Designing a minibinder against a plant phosphoribosyltransferase domain

The starting design was a 69-residue minibinder of three helices. It lay with its first and third helices against the target, a phosphoribosyltransferase domain-containing protein from flowering plants (Mesangiospermae). Every structure and outcome described here reflects a prediction of the interface, not a laboratory measurement.

Target sequence, possibly one domain of the protein: MPDLERFYFSDNVLPLFETGIPLLKQRLDQLPDAEKIVVAFPDDGAWKRFHKQLDHFPTVVCAKVREGDKRIVRLKEGNPAGCHVVIVDDLVQSGGTLIECQKVLAAHGAVKVSAYVTHAVFPKASYERFTHKNDGSEKAFSYFWITDSCPRTVKAIANRAPFEVLSLAGSIADALQI

Starting binder sequence: MSFRELFHRFIFLLRYFARNKLTESERRELYREMLEALKEMKKAFKEEYGEDPSFVEFLMEVLEAVFSR

Backbone model:
């Protein structure tokens, strides 16, 4: 096991969730449509946490607004039309907000939608909501990037499209060069 | 508090620990606050989903590793 303690908790240690963004940026540079990438934040909180690290990308911001008794995702800022939109957040539970964001982005002209979350919890096998099926059904997410911060999730989604794991453990080991 | 709100509180406390030099007394107090946040996260997750969260167990392992000598 890499020495996670030294990485996360010294005075000079980067915050845990920030180590995932450099990995994401490397992966995005490898995509054939890298020049069409726009980053989307599902709410102002995600924007506040990540926008500086991703400020070289055009930005879209979504928001949950109250309509009656419901909270509805709406496009607040930015233009996803014609783009490969990558939704960025730090945590996913069952994934409902990400699905709602994808629908809003596609409705505003996004040609591809992908997601990055640092920590993927996915209770009750909710990753199945995103898994590509070989039955002709819609593939709403082209890529779904997670880190290895939740080992049970990593095991569950192994080699299942659209999931790809951006390894924090491997990144820490590389940085240590031990 | 929701699971997400408790998670963000835990991350805030973790960042506070990483960015400040703490006395022994302050370290013990922060440990207790972070542990309590994790216990609340576990409870909220169990209430909402009816299962124990392996993600919170991982965070507890991180907390113990950070505060052990």
């Amino acid at each position: 096991m890499p020495d996670l303690e030294r990485f996360y908790f010294s005075d000079n240690v980067l915050p845990l969730f920030e180590t995932g963004i450099p990995l994401l940026k490397q992966r995005l540079d490898q995509l054939p449509d890298a020049e069409k990438i726009v980053v989307a934040f599902p709410d102002d909180g995600a924007w506040k946490r990540f926008h500086k690290q991703l400020d070289h990308f055009p930005t879209v911001v979504c928001a949950k607004v109250r309509e009656g008794d419901k909270r509805i995702v709406r496009l607040k800022e930015g233009n996803p039309a014609g783009c490969h939109v990558v939704i960025v957040d730090d945590l996913v539970q069952s994934g409902g907000t990400l699905i709602e964001c994808q629908k809003v982005l596609a409705a505003h002209g996004a040609v591809k939608v992908s997601a990055y979350v640092t920590h993927a919890v996915f209770p009750k096998a909710s990753y199945e909501r995103f898994t590509h099926k070989n039955d002709g059904s819609e593939k709403a997410f082209s890529y779904f990037w997670i880190t290895d911060s939740c080992p049970r999730t990593v095991k569950a989604i192994a080699n299942r499209a659209p999931f790809e794991v951006l390894s924090l453990a491997g990144s820490i080991a590389d940085a240590l060069q031990i | 508090m929701s699971f997400r709100e408790l998670f963000h509180r835990f991350i805030f406390l973790l960042r506070y620990f990483a960015r400040n030099k703490l006395t022994e007394s302050e370290r013990r107090e922060l440990y207790r606050e972070m542990l309590e946040a994790l216990k609340e996260m576990k409870k909220a997750f169990k209430e909402e989903y009816g299962e124990d969260p392996s993600f919170v167990e991982f965070l507890m392992e991180v907390l113990e590793a950070v505060f052990s000598r």

On the binder's first helix, Phe3 and Phe7 covered target Leu91, Gln93 and His119. Binder Arg4 formed salt bridges with target Asp89 and Asp90, as binder Arg15 did with target Glu18. From the second helix, Phe45 and Tyr49 reached target Pro123, while Phe55 on the third rested against target His119, Val121 and Cys150. Each trial was compared with the baseline, the best design up to that point.

Trial 1 made the binder mutation Ser68→His, at a serine that only grazed target Glu5. The modelled interface held level, and the baseline stayed. The histidine found no lasting partner, suggesting that this end of the third helix contributed little.

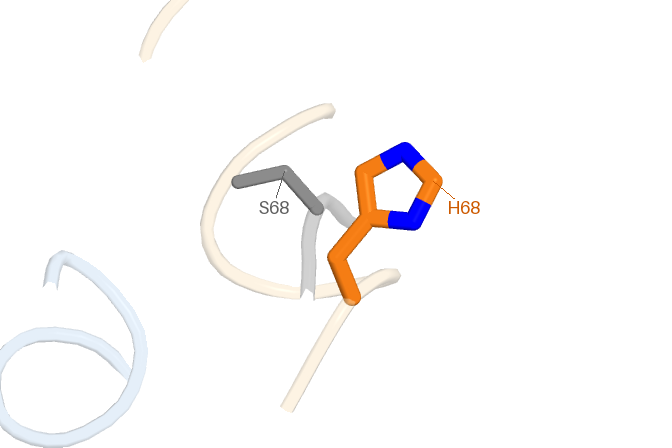
Ser68→His is shown with the old side chain gray and the new one orange; target residues, blue in the close-ups, are too distant to appear here. Only one of the repeated predictions is pictured each time, with dashes for its possible hydrogen bonds; the description keeps to bonds found in a majority of the models.

Trial 2 introduced Arg19→Tyr on the first helix, where the arginine had no consistent contact with the target. The modelled interface improved, and this design became the baseline. The tyrosine lay against target Leu14, and binder Ala65 now met target Phe9. An aromatic ring probably covered the nonpolar leucine better than a flexible, charged side chain could.

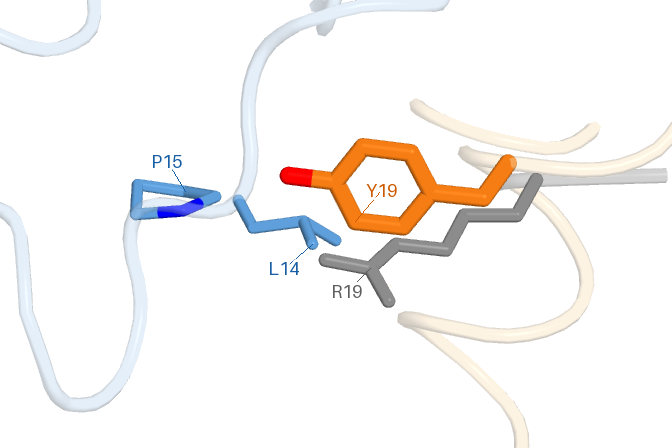
Arg19→Tyr is shown beside target Leu14 and Pro15.

In trial 3, Glu51→Asp shortened a loop residue that touched target Pro123 and hydrogen-bonded to the backbone of target Lys124. The modelled interface deteriorated, so the glutamate was kept. The aspartate preserved both contacts, and it and binder Asp52 each gained a salt bridge with target Arg152. However, the binder shifted and its Ala65 left target Phe9. The new charge pairs may have come at the expense of the overall fit.

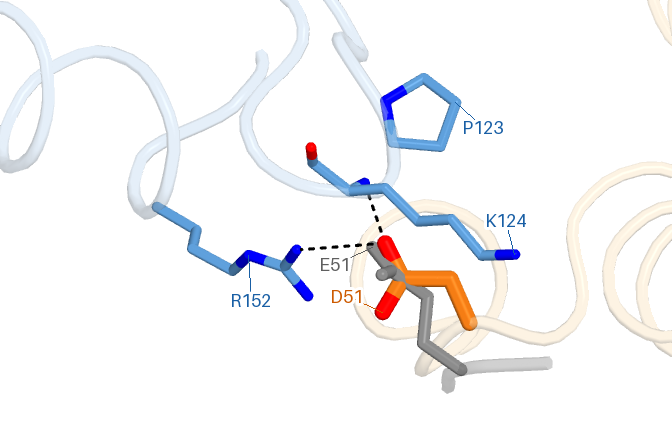
Glu51→Asp is shown with target Pro123, Lys124 and Arg152.

Trial 4 combined Phe58→Met and Val62→Leu on the third helix, replacing residues that rested on target Ser149 and Phe9, respectively. The modelled interface was no better or worse, and neither mutation was retained. In a shifted pose, the methionine only brushed target Pro151, while the leucine met target Leu4 and Tyr8, apparently an even trade.

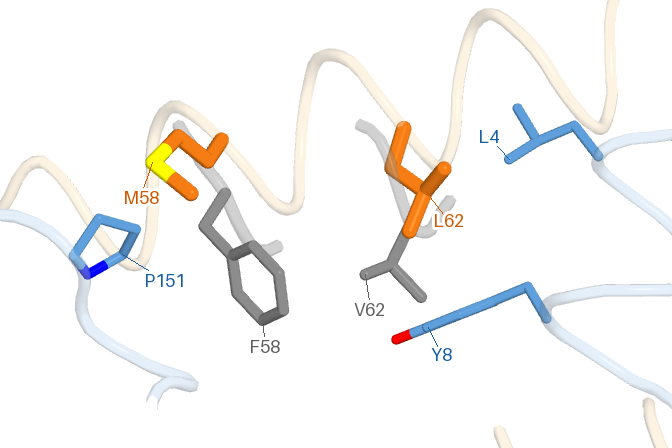
Phe58→Met and Val62→Leu are shown with target Leu4, Tyr8 and Pro151, with the old binder laid onto the new pose.

Trial 5 tested Glu61→Gly, removing a third-helix side chain with no regular partner on the target. The modelled interface came out about the same, leaving the baseline in place. The glycine made no lasting contact either. The binder moved, gaining a hydrogen bond from its His8 to target Arg49 and losing the contact between its Ala65 and target Phe9, changes that may have cancelled out.

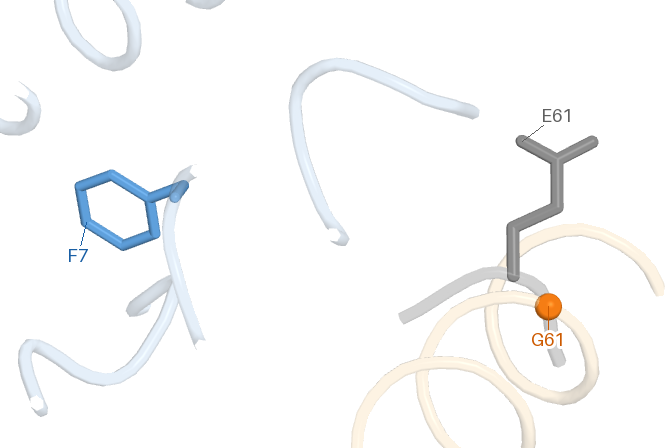
Glu61→Gly is shown with target Phe7.

Trial 6 paired Phe12→Tyr with Ser54→Asp. The phenylalanine, on the first helix, did not engage the target, whereas the serine, on the third, lay against target Arg152. The pair improved the modelled interface, and both were carried forward. The tyrosine remained unengaged, but the aspartate formed a salt bridge with that arginine and a hydrogen bond to its backbone. These bonds were the likelier cause, although neither mutation was tested alone.

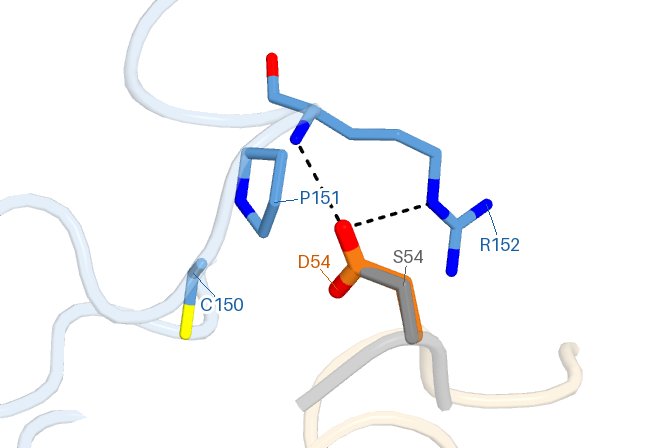
Ser54→Asp is shown with target Cys150, Pro151 and Arg152.

Trial 7 made Tyr16→Ile at a first-helix position without a stable target contact. It made little difference to the modelled interface and was set aside. Binder His8 now leaned on target Arg49, but the isoleucine itself stayed out of the interface, which probably explained the indifference.

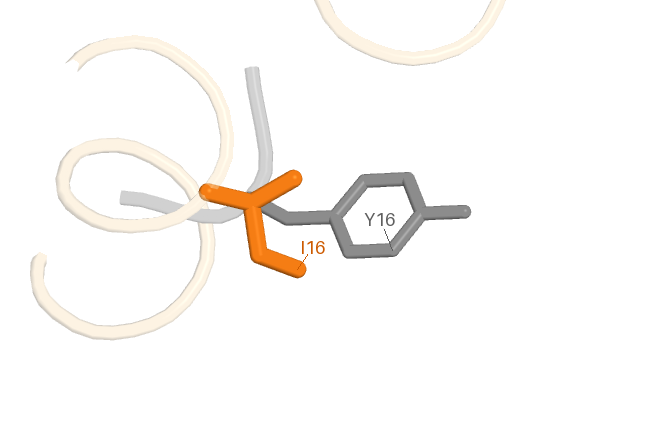
Tyr16→Ile is shown with no target residue near enough to draw.

In trial 8, Phe7→Tyr and Phe55→Leu replaced two binder rings that both touched target His119, the second also reaching target Val121 and Cys150. The modelled interface improved, giving a new baseline, even though binder Asp54 lost its salt bridge. The tyrosine packed against target Leu91 and His119 and hydrogen-bonded to the histidine, while the leucine kept its predecessor's partners. A ring bearing a hydroxyl plausibly suited this partly polar surface, but the credit could not be divided between the mutations.

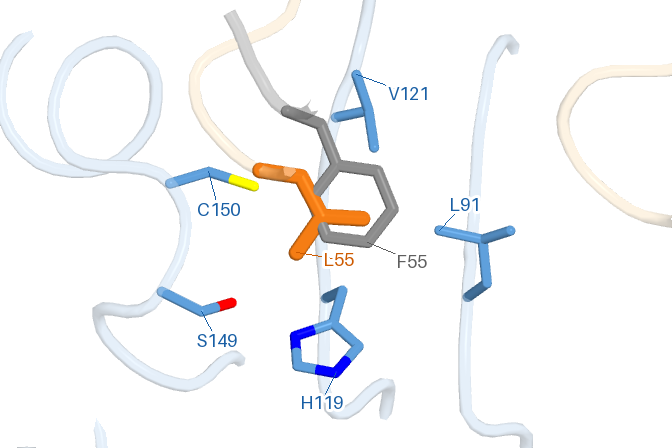
Phe55→Leu is shown among target Leu91, His119, Val121, Ser149 and Cys150.

Trial 9 joined Arg15→Ala to Phe45→Gln. The arginine had touched target Leu14 and paired with target Glu18, and the phenylalanine had covered target Val121 and Pro123. The modelled interface neither improved nor deteriorated, and the baseline stood. The alanine kept only the leucine contact, and the glutamine hydrogen-bonded to target Gln93. As the pose shifted, binder Tyr7 reached target Phe17 and binder Val66 reached target Leu176, perhaps offsetting the losses.

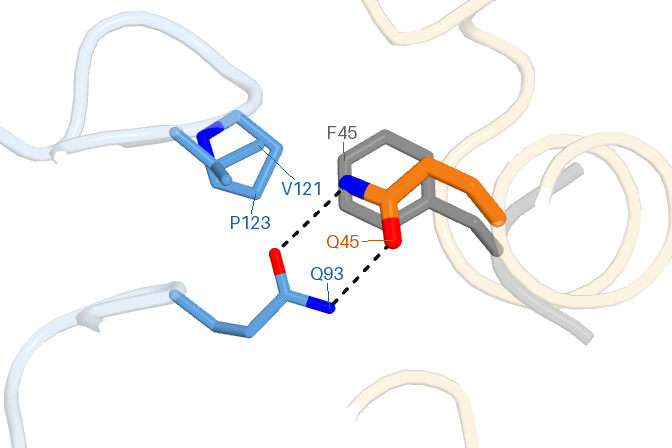
Phe45→Gln is shown with target Gln93, Val121 and Pro123.

Trial 10 used Phe3→Trp to enlarge a ring that sat on target Leu91 and Gln93. The modelled interface deteriorated sharply, and the mutation was dropped. The tryptophan kept both partners, hydrogen-bonded to the glutamine and reached target Val121, while binder Glu51 lost its bond to the backbone of target Lys124. These contacts did not explain so large a decline, though the site may have had little room for a bigger ring.

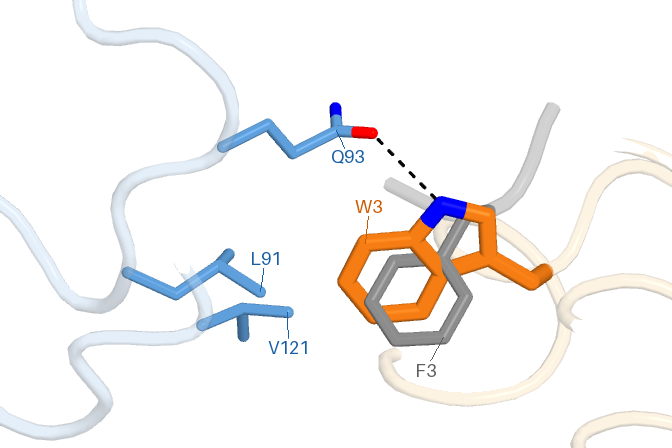
Phe3→Trp is shown with target Leu91, Gln93 and Val121.

Trial 11 combined Arg4→Val with Phe58→Thr. The arginine had bridged target Asp89 and Asp90 and bonded to the backbone of target Leu91; the phenylalanine had touched target His119 and Ser149. The modelled interface held steady, and the pair was not adopted. The valine lost those bonds, while in a shifted pose the threonine met target Phe17 and hydrogen-bonded to the backbone of target Ser149. These gains may have compensated, as may relief of repulsion between binder Arg4 and nearby target Arg49.

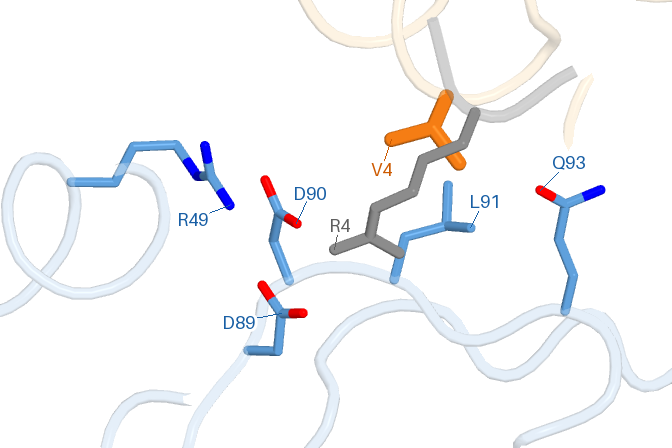
Arg4→Val is shown with target Arg49, Asp89, Asp90, Leu91 and Gln93.

Trial 12 made Phe58→Tyr, beside target His119 and Ser149, and Arg69→Tyr, at a terminal residue that skimmed target Ser10. The modelled interface was of much the same quality, so the baseline remained. Binder Tyr58 kept the old ring's contacts and binder Tyr69 found no settled partner, so neither seemed to add anything.

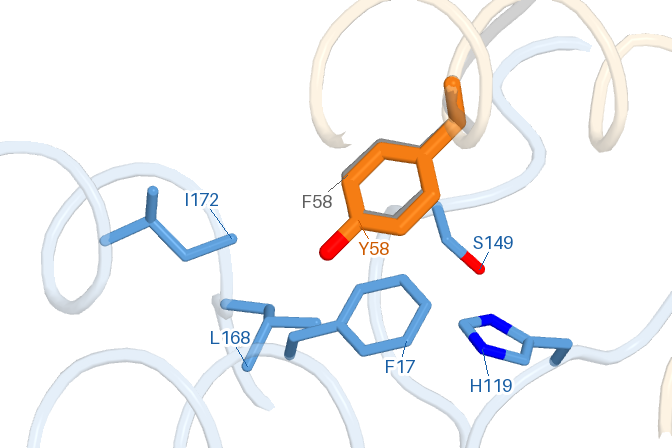
Phe58→Tyr is shown with target Phe17, His119, Ser149, Leu168 and Ile172.

In trial 13, Tyr7→Glu replaced the ring lying on target Leu91 and His119, and Phe45→Leu replaced the one on target Val121 and Pro123. A large deterioration of the modelled interface followed, and both were discarded. The binder could no longer be placed reliably, so no new contacts could be read. Putting a charge where a ring had packed was a plausible cause, though this trial did not isolate it.

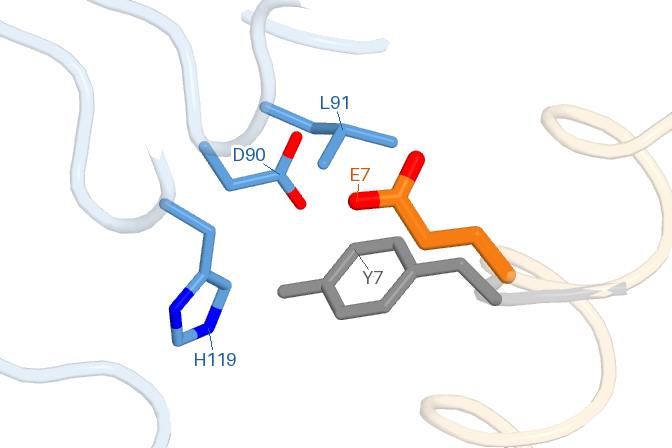
Tyr7→Glu is shown with target Asp90, Leu91 and His119, with the variant laid onto the earlier design's pose.

Trial 14 trimmed two side chains through Ala18→Gly and Leu55→Ala. The first had touched target Leu14, and the second target His119, Val121 and Cys150. The modelled interface deteriorated markedly, and the baseline was kept. Both smaller residues made only glancing contact. Lost nonpolar packing was the likely reason, and glycine may also have loosened the first helix, but the share of each mutation was unknown.

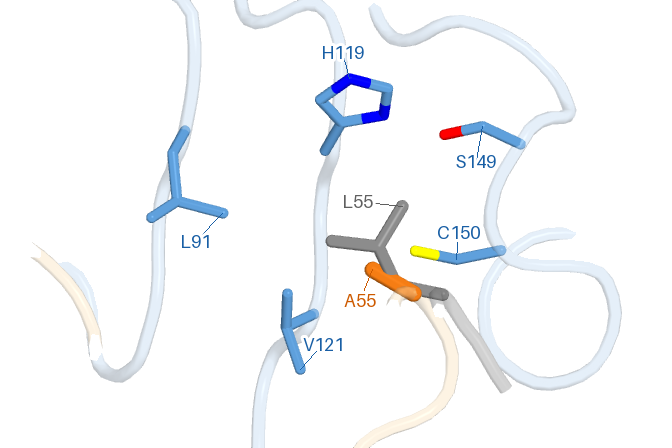
Leu55→Ala is shown among target Leu91, His119, Val121, Ser149 and Cys150.

Trial 15 coupled Glu48→Phe, at a second-helix residue that scarcely reached target Gln93, with Phe58→Tyr, beside target His119 and Ser149. The modelled interface stayed level, and neither was taken forward. The new phenylalanine had no persistent contact. The tyrosine added target Leu168, but binder Tyr49 and Glu51 lost contacts with target Lys124, possibly balancing the gain.

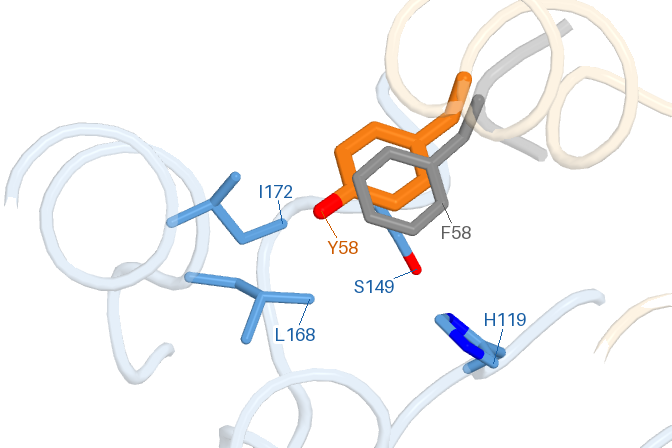
Phe58→Tyr is shown with target His119, Ser149, Leu168 and Ile172.

Trial 16 brought together Phe3→Tyr, at the ring on target Leu91 and Gln93, and Arg15→Leu, at the arginine on target Leu14 and Glu18. The modelled interface deteriorated greatly, and the pair was rejected. The tyrosine kept the ring's partners, while the leucine gave up the salt bridge and met target Phe7 instead. Because losing that bridge had been tolerated in trial 9 and tryptophan at position 3 had fared badly, suspicion fell on the enlarged ring, without clearing the leucine.

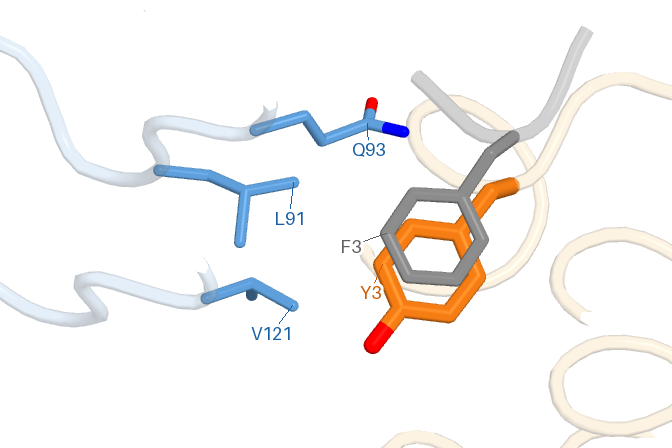
Phe3→Tyr is shown with target Leu91, Gln93 and Val121.

Trial 17 tested Tyr7→Asn alone, removing the ring that packed against target Leu91 and hydrogen-bonded to target His119. The modelled interface deteriorated severely, so the tyrosine stayed. As with glutamate here, no dependable pose emerged. A short polar side chain presumably could not replace the ring's reach and packing surface.

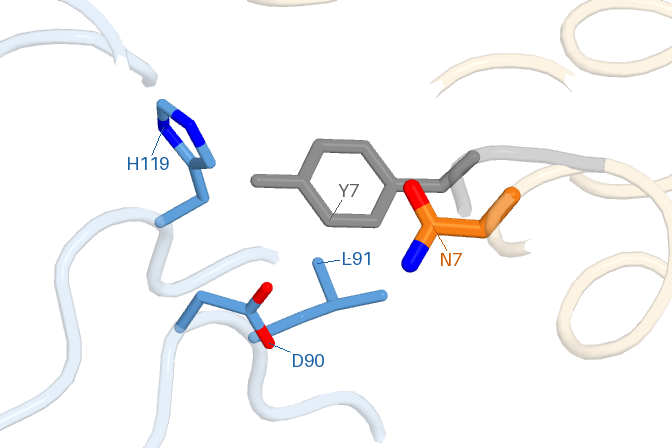
Tyr7→Asn is shown with target Asp90, Leu91 and His119, with the variant laid onto the earlier design's pose.

The best design overall came from trial 8 and carried Phe7→Tyr, Phe12→Tyr, Arg19→Tyr, Ser54→Asp and Phe55→Leu. Its interface was predicted with confidence and was greatly improved over the starting one.

Final binder sequence: MSFRELYHRFIYLLRYFAYNKLTESERRELYREMLEALKEMKKAFKEEYGEDPDLVEFLMEVLEAVFSR

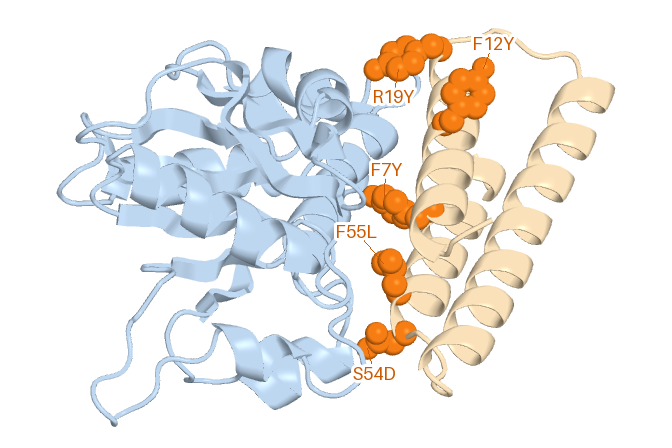
The final complex is shown with the target pale blue, the binder pale orange and the side chains that differ from the start as orange spheres.

For this target, the predictions favored a well-fitted, largely nonpolar core over target Leu91, His119, Val121 and Cys150. On the binder, that meant phenylalanine at position 3, an aromatic ring at 7, probably best as tyrosine, and a substantial nonpolar side chain such as leucine at 55. Around the core, they favored tyrosine at 19 against target Leu14 and, less certainly, aspartate at 54 beside target Arg152.

Binder positions 16, 58, 61 and 68 accepted the replacements tried, and the salt bridges of binder Arg4 and Arg15 could each be lost alongside another mutation. The predictions argued against short polar or charged residues at 7, larger rings at 3, aspartate at 51, and trimming 18 and 55 together. They appeared to reward the fit of these few side chains more than the mere addition of contacts.